Target: Growth inhibitor PemK, from the Parcubacteria group: MRKAVNVPNEQDFAMWNNQKINIHSHITRNFYKVREIRWCALGVNIRYEQNGKGGTHQRPVIIFRGFSKEVCWILPLTTSIKKNPYHKLIGVVEGKVSYVILSQIRLIDTKRLNTKIGIISEDMFNEIRKAIRDLI
Starting binder, an 89-residue minibinder: QEEFEEALAKNYERDEDAQKVLKKLGMSPEEYAKEMIEAIRVILEEEELEEEEEEEEEEEEYEEYEDYEGVEGFIRFLRRILRLYRRRQ

This is the structural model for those sequences.
């Protein structure tokens, strides 16, 4: 048995997983409301990635429709300035000019929703609805 | 509309959460994008009708879901909504 070497990567991942498991097992879901802007864990690569390094793959999202306490539709935000027909300007979020990405509407588990950043105005939310309606 | 549907399909093809839905439904990304568009259309039309005739209507089964943990709950909910919408047509 020749492993005086710790398995530091496995220990790091185990500790991180234990923290995530404890969080999920202790937390009921927070209430959310349509039009809220929230940090949301969207990275598929967040598991076991880099401990302690802002490895929370958080992205701001707008909650577009609630279906239950467990699932909702969201629209991710981006600060990318690239021309994209599915990016719609929504204003300043967290100090940065931000766009909603209409083509990335998706269903998520609401346990992925984290800190509330703010709430988008009814007028802007109605503009988002109209933009989506015009695309479908 | 076809451009948007294609954009959705491309995003779902790479989206791990959407892939879980696709596997359970036996759908391609293109088929799922079509279903998503129809669900969005239904929901946007329901909201528009509520603005015009607000209040007093209400058959909201929003709270008596029994199994909405994750993707499977959403799929069941979506099929139920689409069935109800088509009956009203």
């Amino acid at each position: 048995m020749r492993k005086a070497v710790n398995v530091p990567n496995e220990q790091d991942f185990a500790m991180w997983n234990n923290q995530k498991i404890n969080i999920h097992s202790h937390i009921t879901r927070n209430f959310y409301k349509v039009r809220e802007i929230r940090w949301c864990a969207l990275g598929v690569n967040i598991r076991y990635e880099q401990n302690g390094k802002g490895g929370t793959h958080q992205r701001p999202v707008i909650i577009f429709r609630g279906f239950s306490k467990e699932v909702c539709w969201i629209l991710p935000l981006t600060t990318s300035i690239k021309k994209n027909p599915y990016h719609k300007l929504i204003g300043v979020v967290e100090g940065k000019v931000s766009y909603v990405i209409l083509s990335q509407i998706r269903l998520i588990d609401t346990k992925r929703l984290n800190t509330k950043i703010g709430i988008i105005s009814e007028d802007m939310f109605n503009e988002i609805r109209k933009a989506i309606r015009d695309l479908i | 509309q076809e451009e948007f549907e294609e954009a959705l399909a491309k995003n779902y093809e790479r989206d791990e959460d959407a892939q879980k839905v696709l596997k359970k439904l036996g759908m391609s990304p293109e088929e799922y994008a079509k279903e998503m568009i129809e669900a969005i259309r239904v929901i946007l039309e329901e909201e528009e009708l509520e603005e015009e005739e607000e209040e007093e209507e209400e058959e909201e089964e929003y709270e008596e879901y029994e199994d909405y943990e994750g993707v499977e709950g959403f799929i069941r909910f979506l099929r139920r909504i689409l069935r109800l919408y088509r009956r009203r047509q």
Every structure and every effect described here is computed by a model, and no experiment has yet tested any of them.

Q: The starting design is the first baseline. One variant makes two changes in helix 4 of the binder: glutamate 72 to aspartate and phenylalanine 77 to tryptophan. Glu72 touches nothing on the target, while Phe77 lies against the target's Phe67. What should happen?

A: The variant ranks higher, and both changes are carried forward. Trp77 still covers the target's Phe67, Asp72 still touches nothing, and the binder shifts slightly in its modelled position. A likely reason is the larger aromatic surface that tryptophan offers to another aromatic ring.

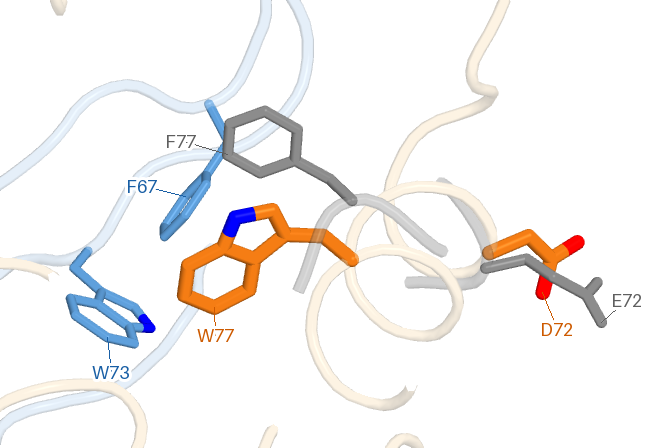
Phenylalanine 77 to tryptophan and glutamate 72 to aspartate, near the target's Phe67 and Trp73; old side chains are gray, new ones orange and target residues blue. In every panel, a dashed line is a polar contact in that particular model; a bond that most other predictions lack is treated as absent in the text.

Q: Next, glutamine 1 becomes tyrosine and aspartate 17 becomes glutamate. Gln1, in the loop at the binder's start, rests on the target's Ile136. Asp17, in helix 2, forms a salt bridge with the target's Arg112. Does a bulkier residue at each place help?

A: This variant ranks lower, so the baseline stays. Glu17 reaches more of the target, pairing with Arg106 and Arg112 and touching Leu107 and Ile108. Tyr1, however, has only a loose hold on Leu135 and Ile136, and the binder's Glu48 loses its salt bridge with Arg133. Those losses may outweigh the gains, but the contacts do not settle it.

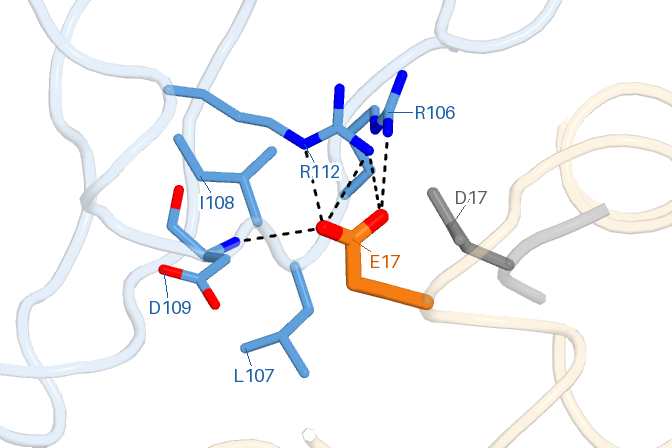
Aspartate 17 to glutamate, with the target's Arg106, Leu107, Ile108, Asp109 and Arg112, and the old binder laid onto the new pose.

Q: Two basic residues are exchanged for their close relatives: arginine 14 to lysine in helix 1 and lysine 20 to arginine in helix 2. Neither old side chain makes a steady contact with the target. Does the exchange matter?

A: It is predicted to be tolerated, with no real change in rank, and the baseline stays. Lys14 still makes no contact. Arg20 comes near the target's Arg112, where like charges should repel, but positive charge is kept at both positions, which probably explains the small effect.

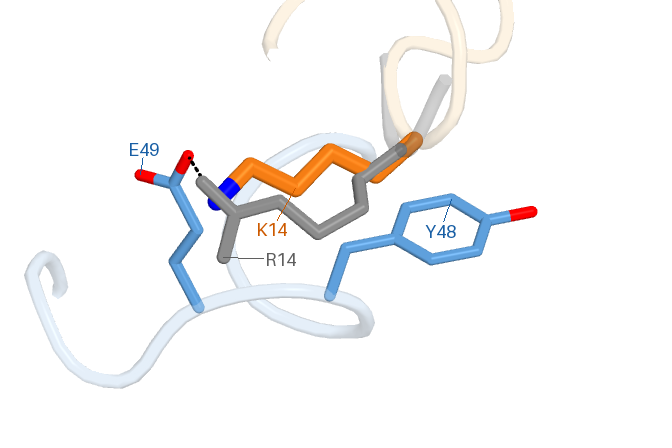
Arginine 14 to lysine, with the target's Tyr48 and Glu49.

Q: Now asparagine 11 becomes glutamine, glutamate 46 becomes leucine and glutamate 48 becomes threonine. Asn11, in helix 1, only grazes the target's Ser103 and Gln104. In helix 3, Glu46 lies loosely near Arg65, and Glu48 forms a salt bridge with Arg133. What is the net effect?

A: The three changes together are predicted to diminish binding, and none is kept. Gln11 gains contact with the target's Gln104 and Arg106, but Leu46 and Thr48 touch nothing. Losing negative charge opposite the target's arginines is a plausible cause, though the variant does not separate the changes.

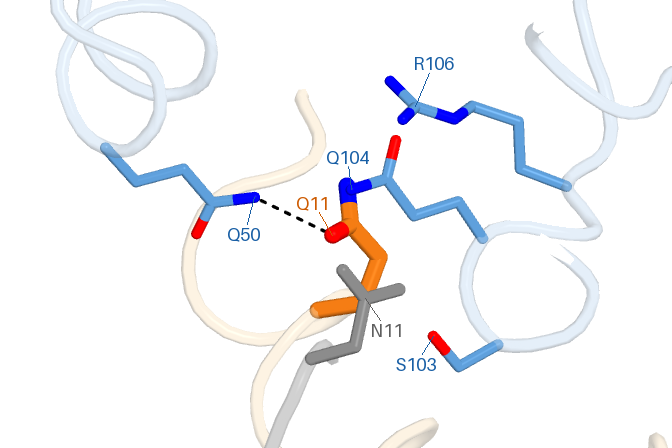
Asparagine 11 to glutamine, with the target's Gln50, Ser103, Gln104 and Arg106.

Q: Consider three acidic or basic residues replaced at once: lysine 20 to glutamate, glutamate 59 to leucine and glutamate 61 to valine. Of these, only Glu59, in a loop, touches the target, at Lys33. Is that contact needed?

A: Apparently not: the variant ranks level with the baseline, which stays. None of the three new residues touches the target. The lost contact with Lys33 probably lies at the margin of the interface and contributes little.

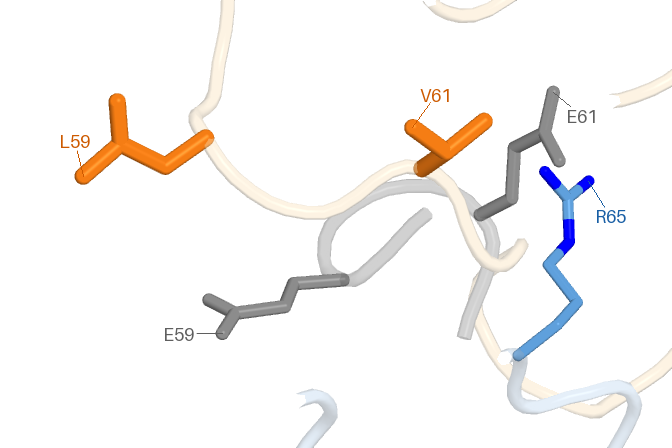
Glutamate 59 to leucine and glutamate 61 to valine, with the target's Arg65 and the old binder laid onto the new pose.

Q: Leucine 44 and glutamate 47, both in helix 3, become tryptophan, and tyrosine 62, in a loop, becomes glutamine. Leu44 covers the target's Arg129 and Arg133, Glu47 forms a salt bridge with Arg129, and Tyr62 touches Tyr32 and Ser68. Does more aromatic surface pay here?

A: The variant is predicted to be strongly damaging, and the baseline stays. Trp44 and Trp47 do make contacts, reaching the target's Lys130 and Phe64 respectively, but Gln62 makes none. The salt bridges from the binder's Glu47 and Glu51 to Arg129 are both gone. Neutral tryptophan cannot replace an acid's charge, which may be much of the cost.

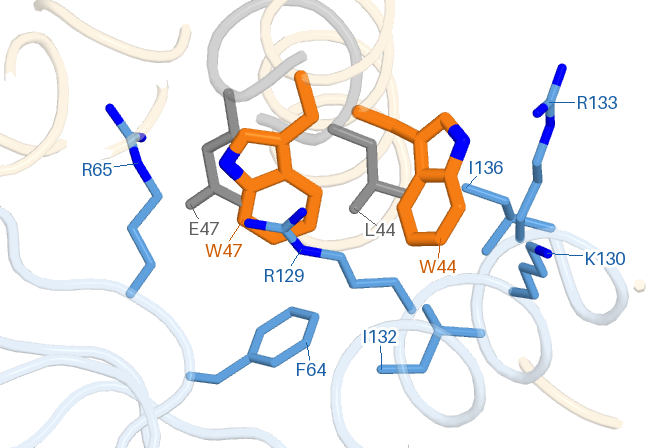
Leucine 44 and glutamate 47 to tryptophan, with the target's Phe64, Arg65, Arg129, Lys130, Ile132, Arg133 and Ile136.

Q: What if aspartate 17 becomes alanine and phenylalanine 74 becomes glutamine? Asp17 pairs with the target's Arg112. Phe74, in helix 4, sits against Phe67, Trp73 and Leu107.

A: The pair ranks lower and is dropped. Ala17 has only a faint contact with Arg106, and Gln74 swaps Phe67 and Trp73 for Leu107 and Ile108 as the pose shifts. A polar side chain probably suits this aromatic patch poorly, although the lost charge at position 17 may also contribute.

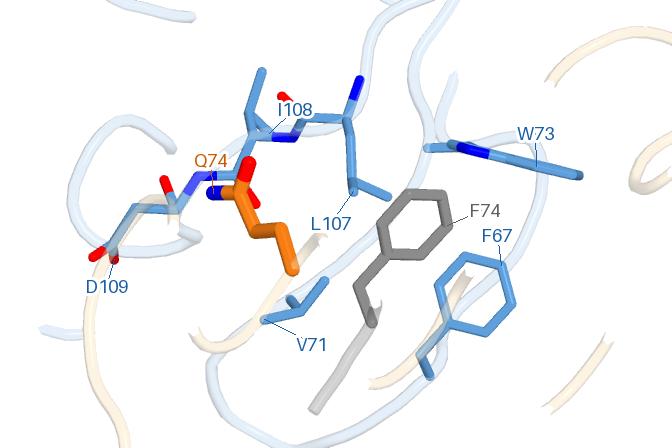
Phenylalanine 74 to glutamine, with the target's Phe67, Val71, Trp73, Leu107, Ile108 and Asp109.

Q: Two changes fall in helix 1: phenylalanine 4 to tyrosine and asparagine 11 to phenylalanine. Phe4 nestles among the target's Tyr86, Leu102, Ser103, Leu135 and Ile136, while Asn11 only grazes Ser103 and Gln104. How does the variant compare?

A: It is predicted to be advantageous, and both changes join the baseline. Tyr4 keeps all those neighbors and adds a side-chain hydrogen bond to the backbone of Leu102. Phe11 now lies on Gln104 and Arg106. The added hydrogen bond and the larger surface at position 11 may both help, but their shares are unknown.

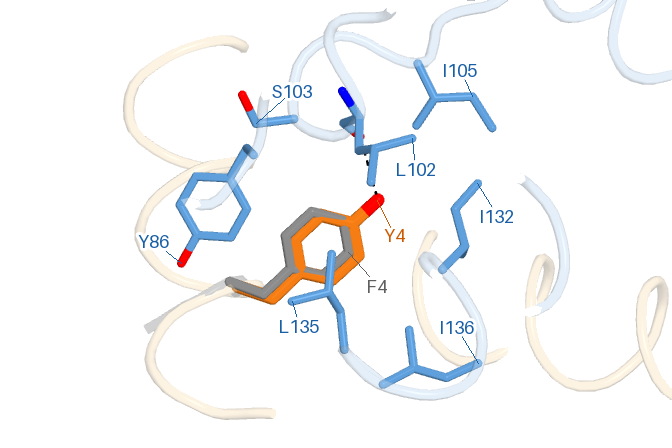
Phenylalanine 4 to tyrosine, with the target's Tyr86, Leu102, Ser103, Ile105, Ile132, Leu135 and Ile136.

Q: Tyrosine 12 in helix 1 becomes glutamate, and glutamate 63 in a loop becomes aspartate. The side chain of Tyr12 hydrogen-bonds to the backbone of the target's Ile105, while Glu63 touches nothing. Can an acid stand in for the tyrosine?

A: The variant ranks far lower, and the baseline stays. The model no longer places the binder dependably, so no new contacts can be read. Loss of the tyrosine's hydroxyl group is the likelier problem, since Glu63 had no contact to lose.

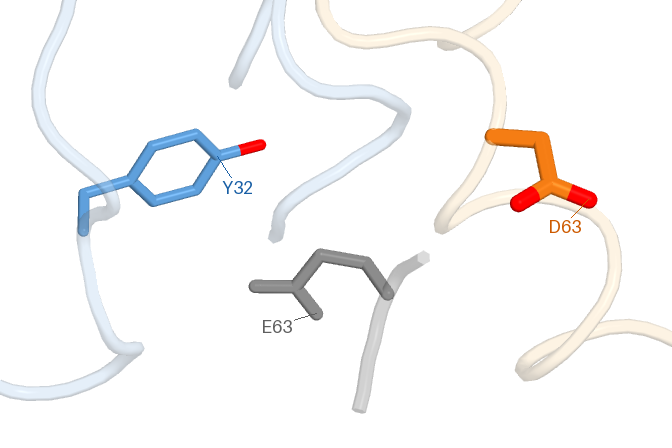
Glutamate 63 to aspartate near the target's Tyr32, with the variant laid onto the earlier design's pose.

Q: Aspartate 15 becomes histidine, glutamate 47 becomes glutamine and glutamate 64 becomes aspartate. Asp15, in the loop after helix 1, forms a salt bridge with the target's Arg106, and Glu47 forms one with Arg129. Glu64 makes no contact. How much do those charges matter?

A: The prediction is a large loss, so nothing is kept. Again the model offers no trustworthy placement from which to read contacts. Removing two acids that face arginines is a reasonable explanation, but the variant cannot say which one counts more.

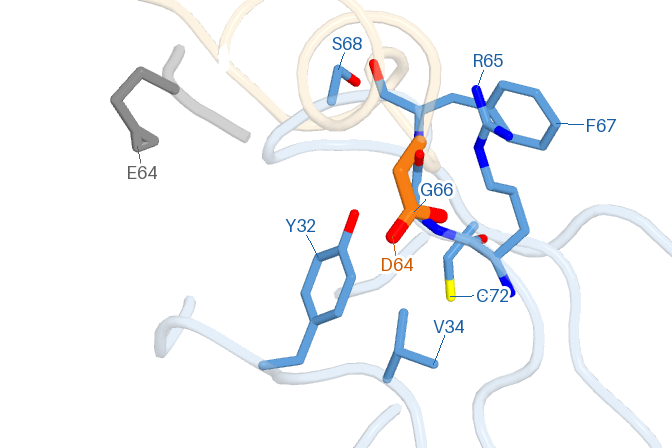
Glutamate 64 to aspartate, near the target's Tyr32, Val34, Arg65, Gly66, Phe67, Ser68 and Cys72, with the variant laid onto the earlier design's pose.

Q: Glutamine 1 becomes serine, isoleucine 43 becomes valine and tyrosine 65 becomes phenylalanine. Gln1 rests on the target's Ile136, and Ile43, in helix 3, on Arg65 and Trp73. Tyr65, in a loop, has no steady partner. What do these modest trims do?

A: Together they are predicted to boost binding, and all three enter the baseline. Ser1 forms backbone-to-backbone hydrogen bonds with Leu135 and Ile136, Val43 keeps its predecessor's contacts, and Phe65 settles on Phe67 and Ser68. The less polar ring at position 65 may suit the target's Phe67, but the three effects are not separated.

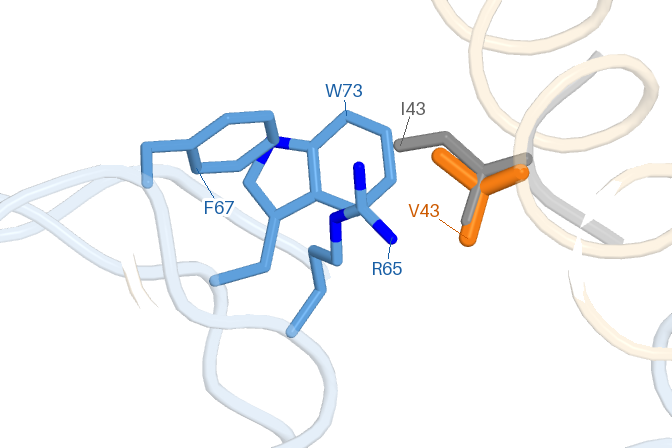
Isoleucine 43 to valine, with the target's Arg65, Phe67 and Trp73.

Q: Tyrosine 12 becomes phenylalanine, and glutamate 47 becomes lysine. Tyr12 still hydrogen-bonds to the backbone of the target's Ile105, and Glu47 still pairs with Arg129. Is the ring alone enough at position 12?

A: The variant is predicted to be severely damaging, and the baseline stays. No reliable placement emerges. Phenylalanine lacks the hydroxyl group, and lysine puts a positive charge opposite Arg129, so either change could be responsible.

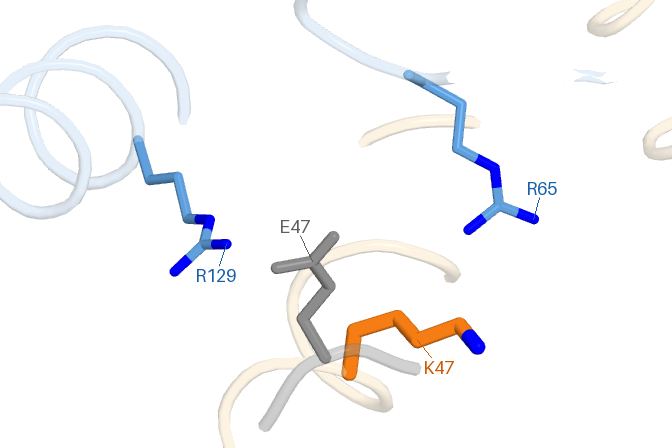
Glutamate 47 to lysine, with the target's Arg65 and Arg129 and the variant laid onto the earlier design's pose.

Q: Aspartate 17 becomes threonine, glutamate 58 becomes aspartate and phenylalanine 74 becomes tyrosine. Asp17 pairs with the target's Arg106 and Arg112, Glu58 touches nothing, and Phe74 sits on Phe67, Trp73 and Leu107. Do the replacements hold up?

A: They do, ranking about even with the baseline, which is retained. Thr17 trades the salt bridges for a side-chain hydrogen bond to the backbone of Leu107. Tyr74 keeps all three neighbors and adds a hydrogen bond to Trp73, while Asp58 remains free. Keeping an aromatic ring at position 74 probably preserves most of what matters there.

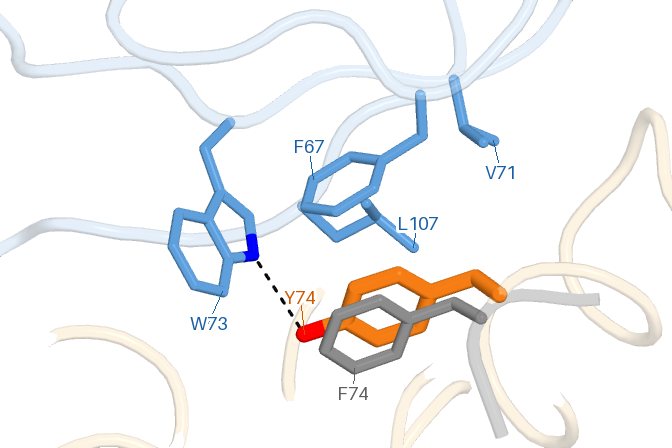
Phenylalanine 74 to tyrosine, with the target's Phe67, Val71, Trp73 and Leu107.

Q: Isoleucine 40 in helix 3 becomes phenylalanine, and glutamate 63 becomes proline. Ile40 fits among the target's Trp73, Ile105 and Ile136, and Glu63 has no contact. Is there room for a larger side chain?

A: The variant ranks far lower, and the baseline stays. The placement is too uncertain to show new contacts. Phenylalanine may be too bulky for the site, but proline also restricts the loop's backbone, so the cause remains open.

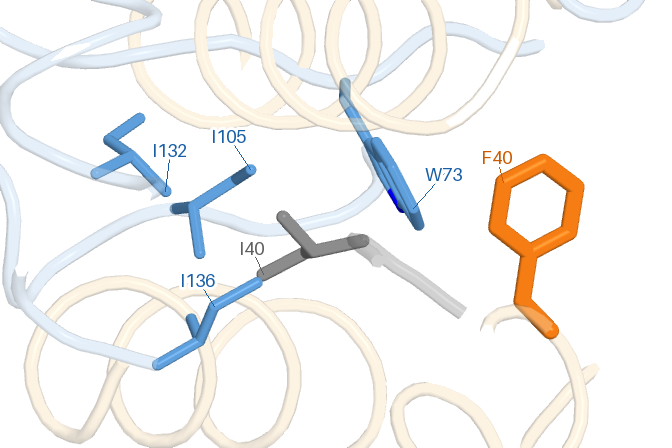
Isoleucine 40 to phenylalanine, with the target's Trp73, Ile105, Ile132 and Ile136 and the variant laid onto the earlier design's pose.

Q: Glutamate 3 becomes lysine, glutamate 58 becomes aspartate and glutamate 69 becomes proline. Glu3 and Glu69 hydrogen-bond through their own backbones, to the target's Tyr86 and Ser68 respectively. Glu58 touches nothing. Do the side chains matter?

A: Little, it seems: the variant is predicted to be tolerated, with no clear gain, and the baseline stays. Lys3 and Pro69 keep those backbone hydrogen bonds, and Pro69 also touches Glu70. Contacts made by the backbone can survive a change of side chain, which fits the result.

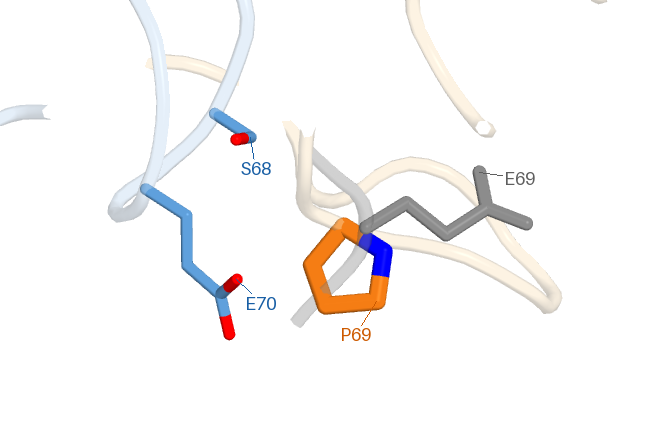
Glutamate 69 to proline, with the target's Ser68 and Glu70.

Q: In helix 3, arginine 41 becomes methionine and glutamate 50 becomes leucine. Arg41 lies on the target's Ile136 and hydrogen-bonds to its backbone through its side chain, while Glu50 is free of the target. Is the hydrogen bond essential?

A: The ranking barely moves, so the baseline stays. Met41 still covers Ile136 without the hydrogen bond, and Leu50 touches nothing. The nonpolar contact that methionine retains may compensate for the lost bond.

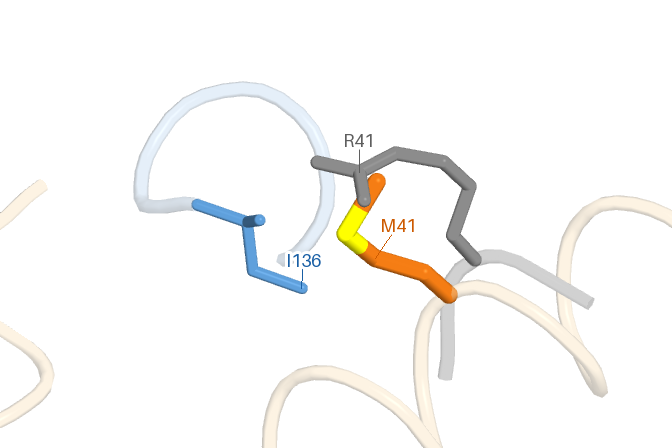
Arginine 41 to methionine, with the target's Ile136.

Q: Leucine 8 in helix 1 becomes glutamate, and aspartate 17 again becomes glutamate. Leu8 sits on the target's Ser103, and Asp17 pairs with Arg106 and Arg112. Can new charges improve on this?

A: The variant is predicted to diminish binding greatly, and it is dropped. Glu8 finds a salt bridge with Arg47, and Glu17 keeps Arg112 while touching Leu107 and Ile108. Yet the pose shifts, and the hydrogen bonds of Ser1 and Glu3 to the target vanish. Putting a charge where a nonpolar residue sat may disturb this end of the binder, though position 17 changed too.

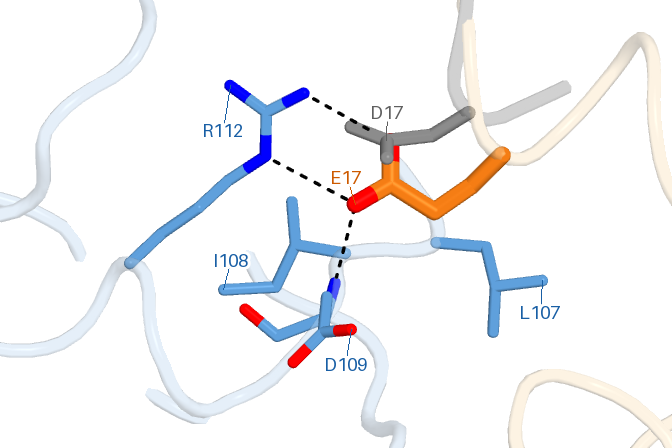
Aspartate 17 to glutamate, with the target's Leu107, Ile108, Asp109 and Arg112 and the old binder laid onto the new pose.

Q: Tyrosine 12 becomes arginine, arginine 14 becomes leucine and glutamate 16 becomes glutamine. Tyr12 hydrogen-bonds to the backbone of Ile105, Arg14 is free, and Glu16, in helix 2, only brushes the target's Asn45. What follows?

A: The variant ranks far below the baseline, which stays. The model gives no dependable placement. Losing the tyrosine's hydroxyl is again the likeliest cause, since the other two residues had little contact to lose.

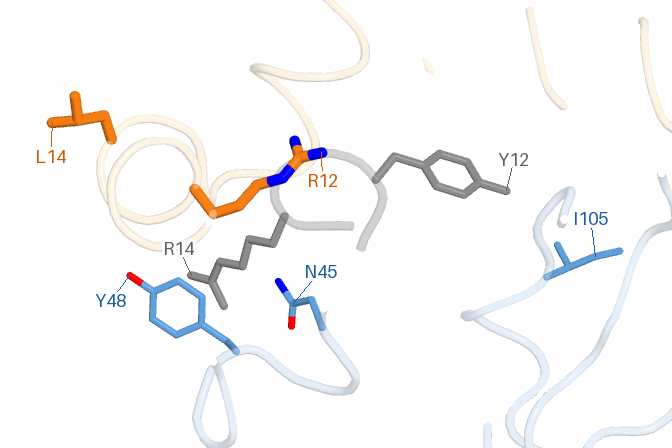
Tyrosine 12 to arginine and arginine 14 to leucine, with the target's Asn45, Tyr48 and Ile105 and the variant laid onto the earlier design's pose.

Q: Which design stands at the end, and what does this target want from a binder?

A: The best design is the baseline that gained Ser1, Val43 and Phe65, on top of Asp72, Trp77, Tyr4 and Phe11. It is predicted to rank far higher than the start.
Final design: SEEYEEALAKFYERDEDAQKVLKKLGMSPEEYAKEMIEAIRVVLEEEELEEEEEEEEEEEEYEEFEDYEGVDGFIRWLRRILRLYRRRQ

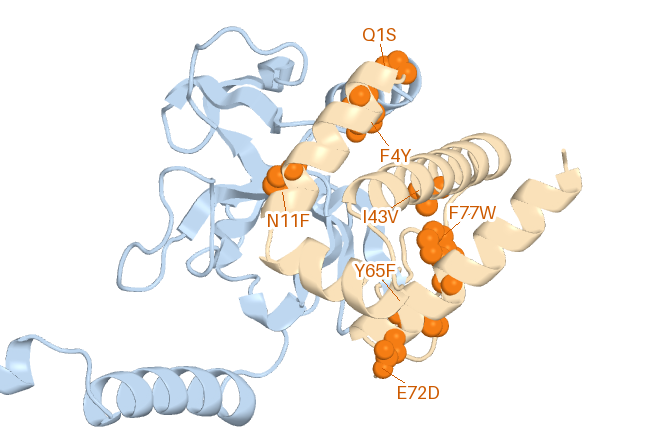
The whole final complex, with the target pale blue, the binder pale orange and the side chains that differ from the start shown as orange spheres.

The predictions favor aromatic side chains at binder positions 65, 74 and 77, facing the target's Phe67 and its surroundings. At position 74, tyrosine holds up about as well as phenylalanine, while glutamine appears in a variant that ranks lower. In helix 1, they favor tyrosine at 4, a nonpolar residue at 8, phenylalanine at 11 and, most consistently, tyrosine at 12: all three replacements there appear in variants that rank far lower, each alongside other changes.

Acids suit the target's arginines. Glu47 faces Arg129, and every variant that replaces it falls far, though never alone. Asp15 faces Arg106 and is best kept, on the evidence of one combined variant. Asp17 is less strict, since threonine is tolerated there in combination. Ile40 is also best left as it is, with the same doubt about its partner change.

What to avoid, then, is a polar residue against the aromatic patch, a lost hydroxyl at position 12, and neutral or positive replacements at position 47. Positions that touch the target little, or only through their backbone, such as 3, 20 and 58, leave more freedom.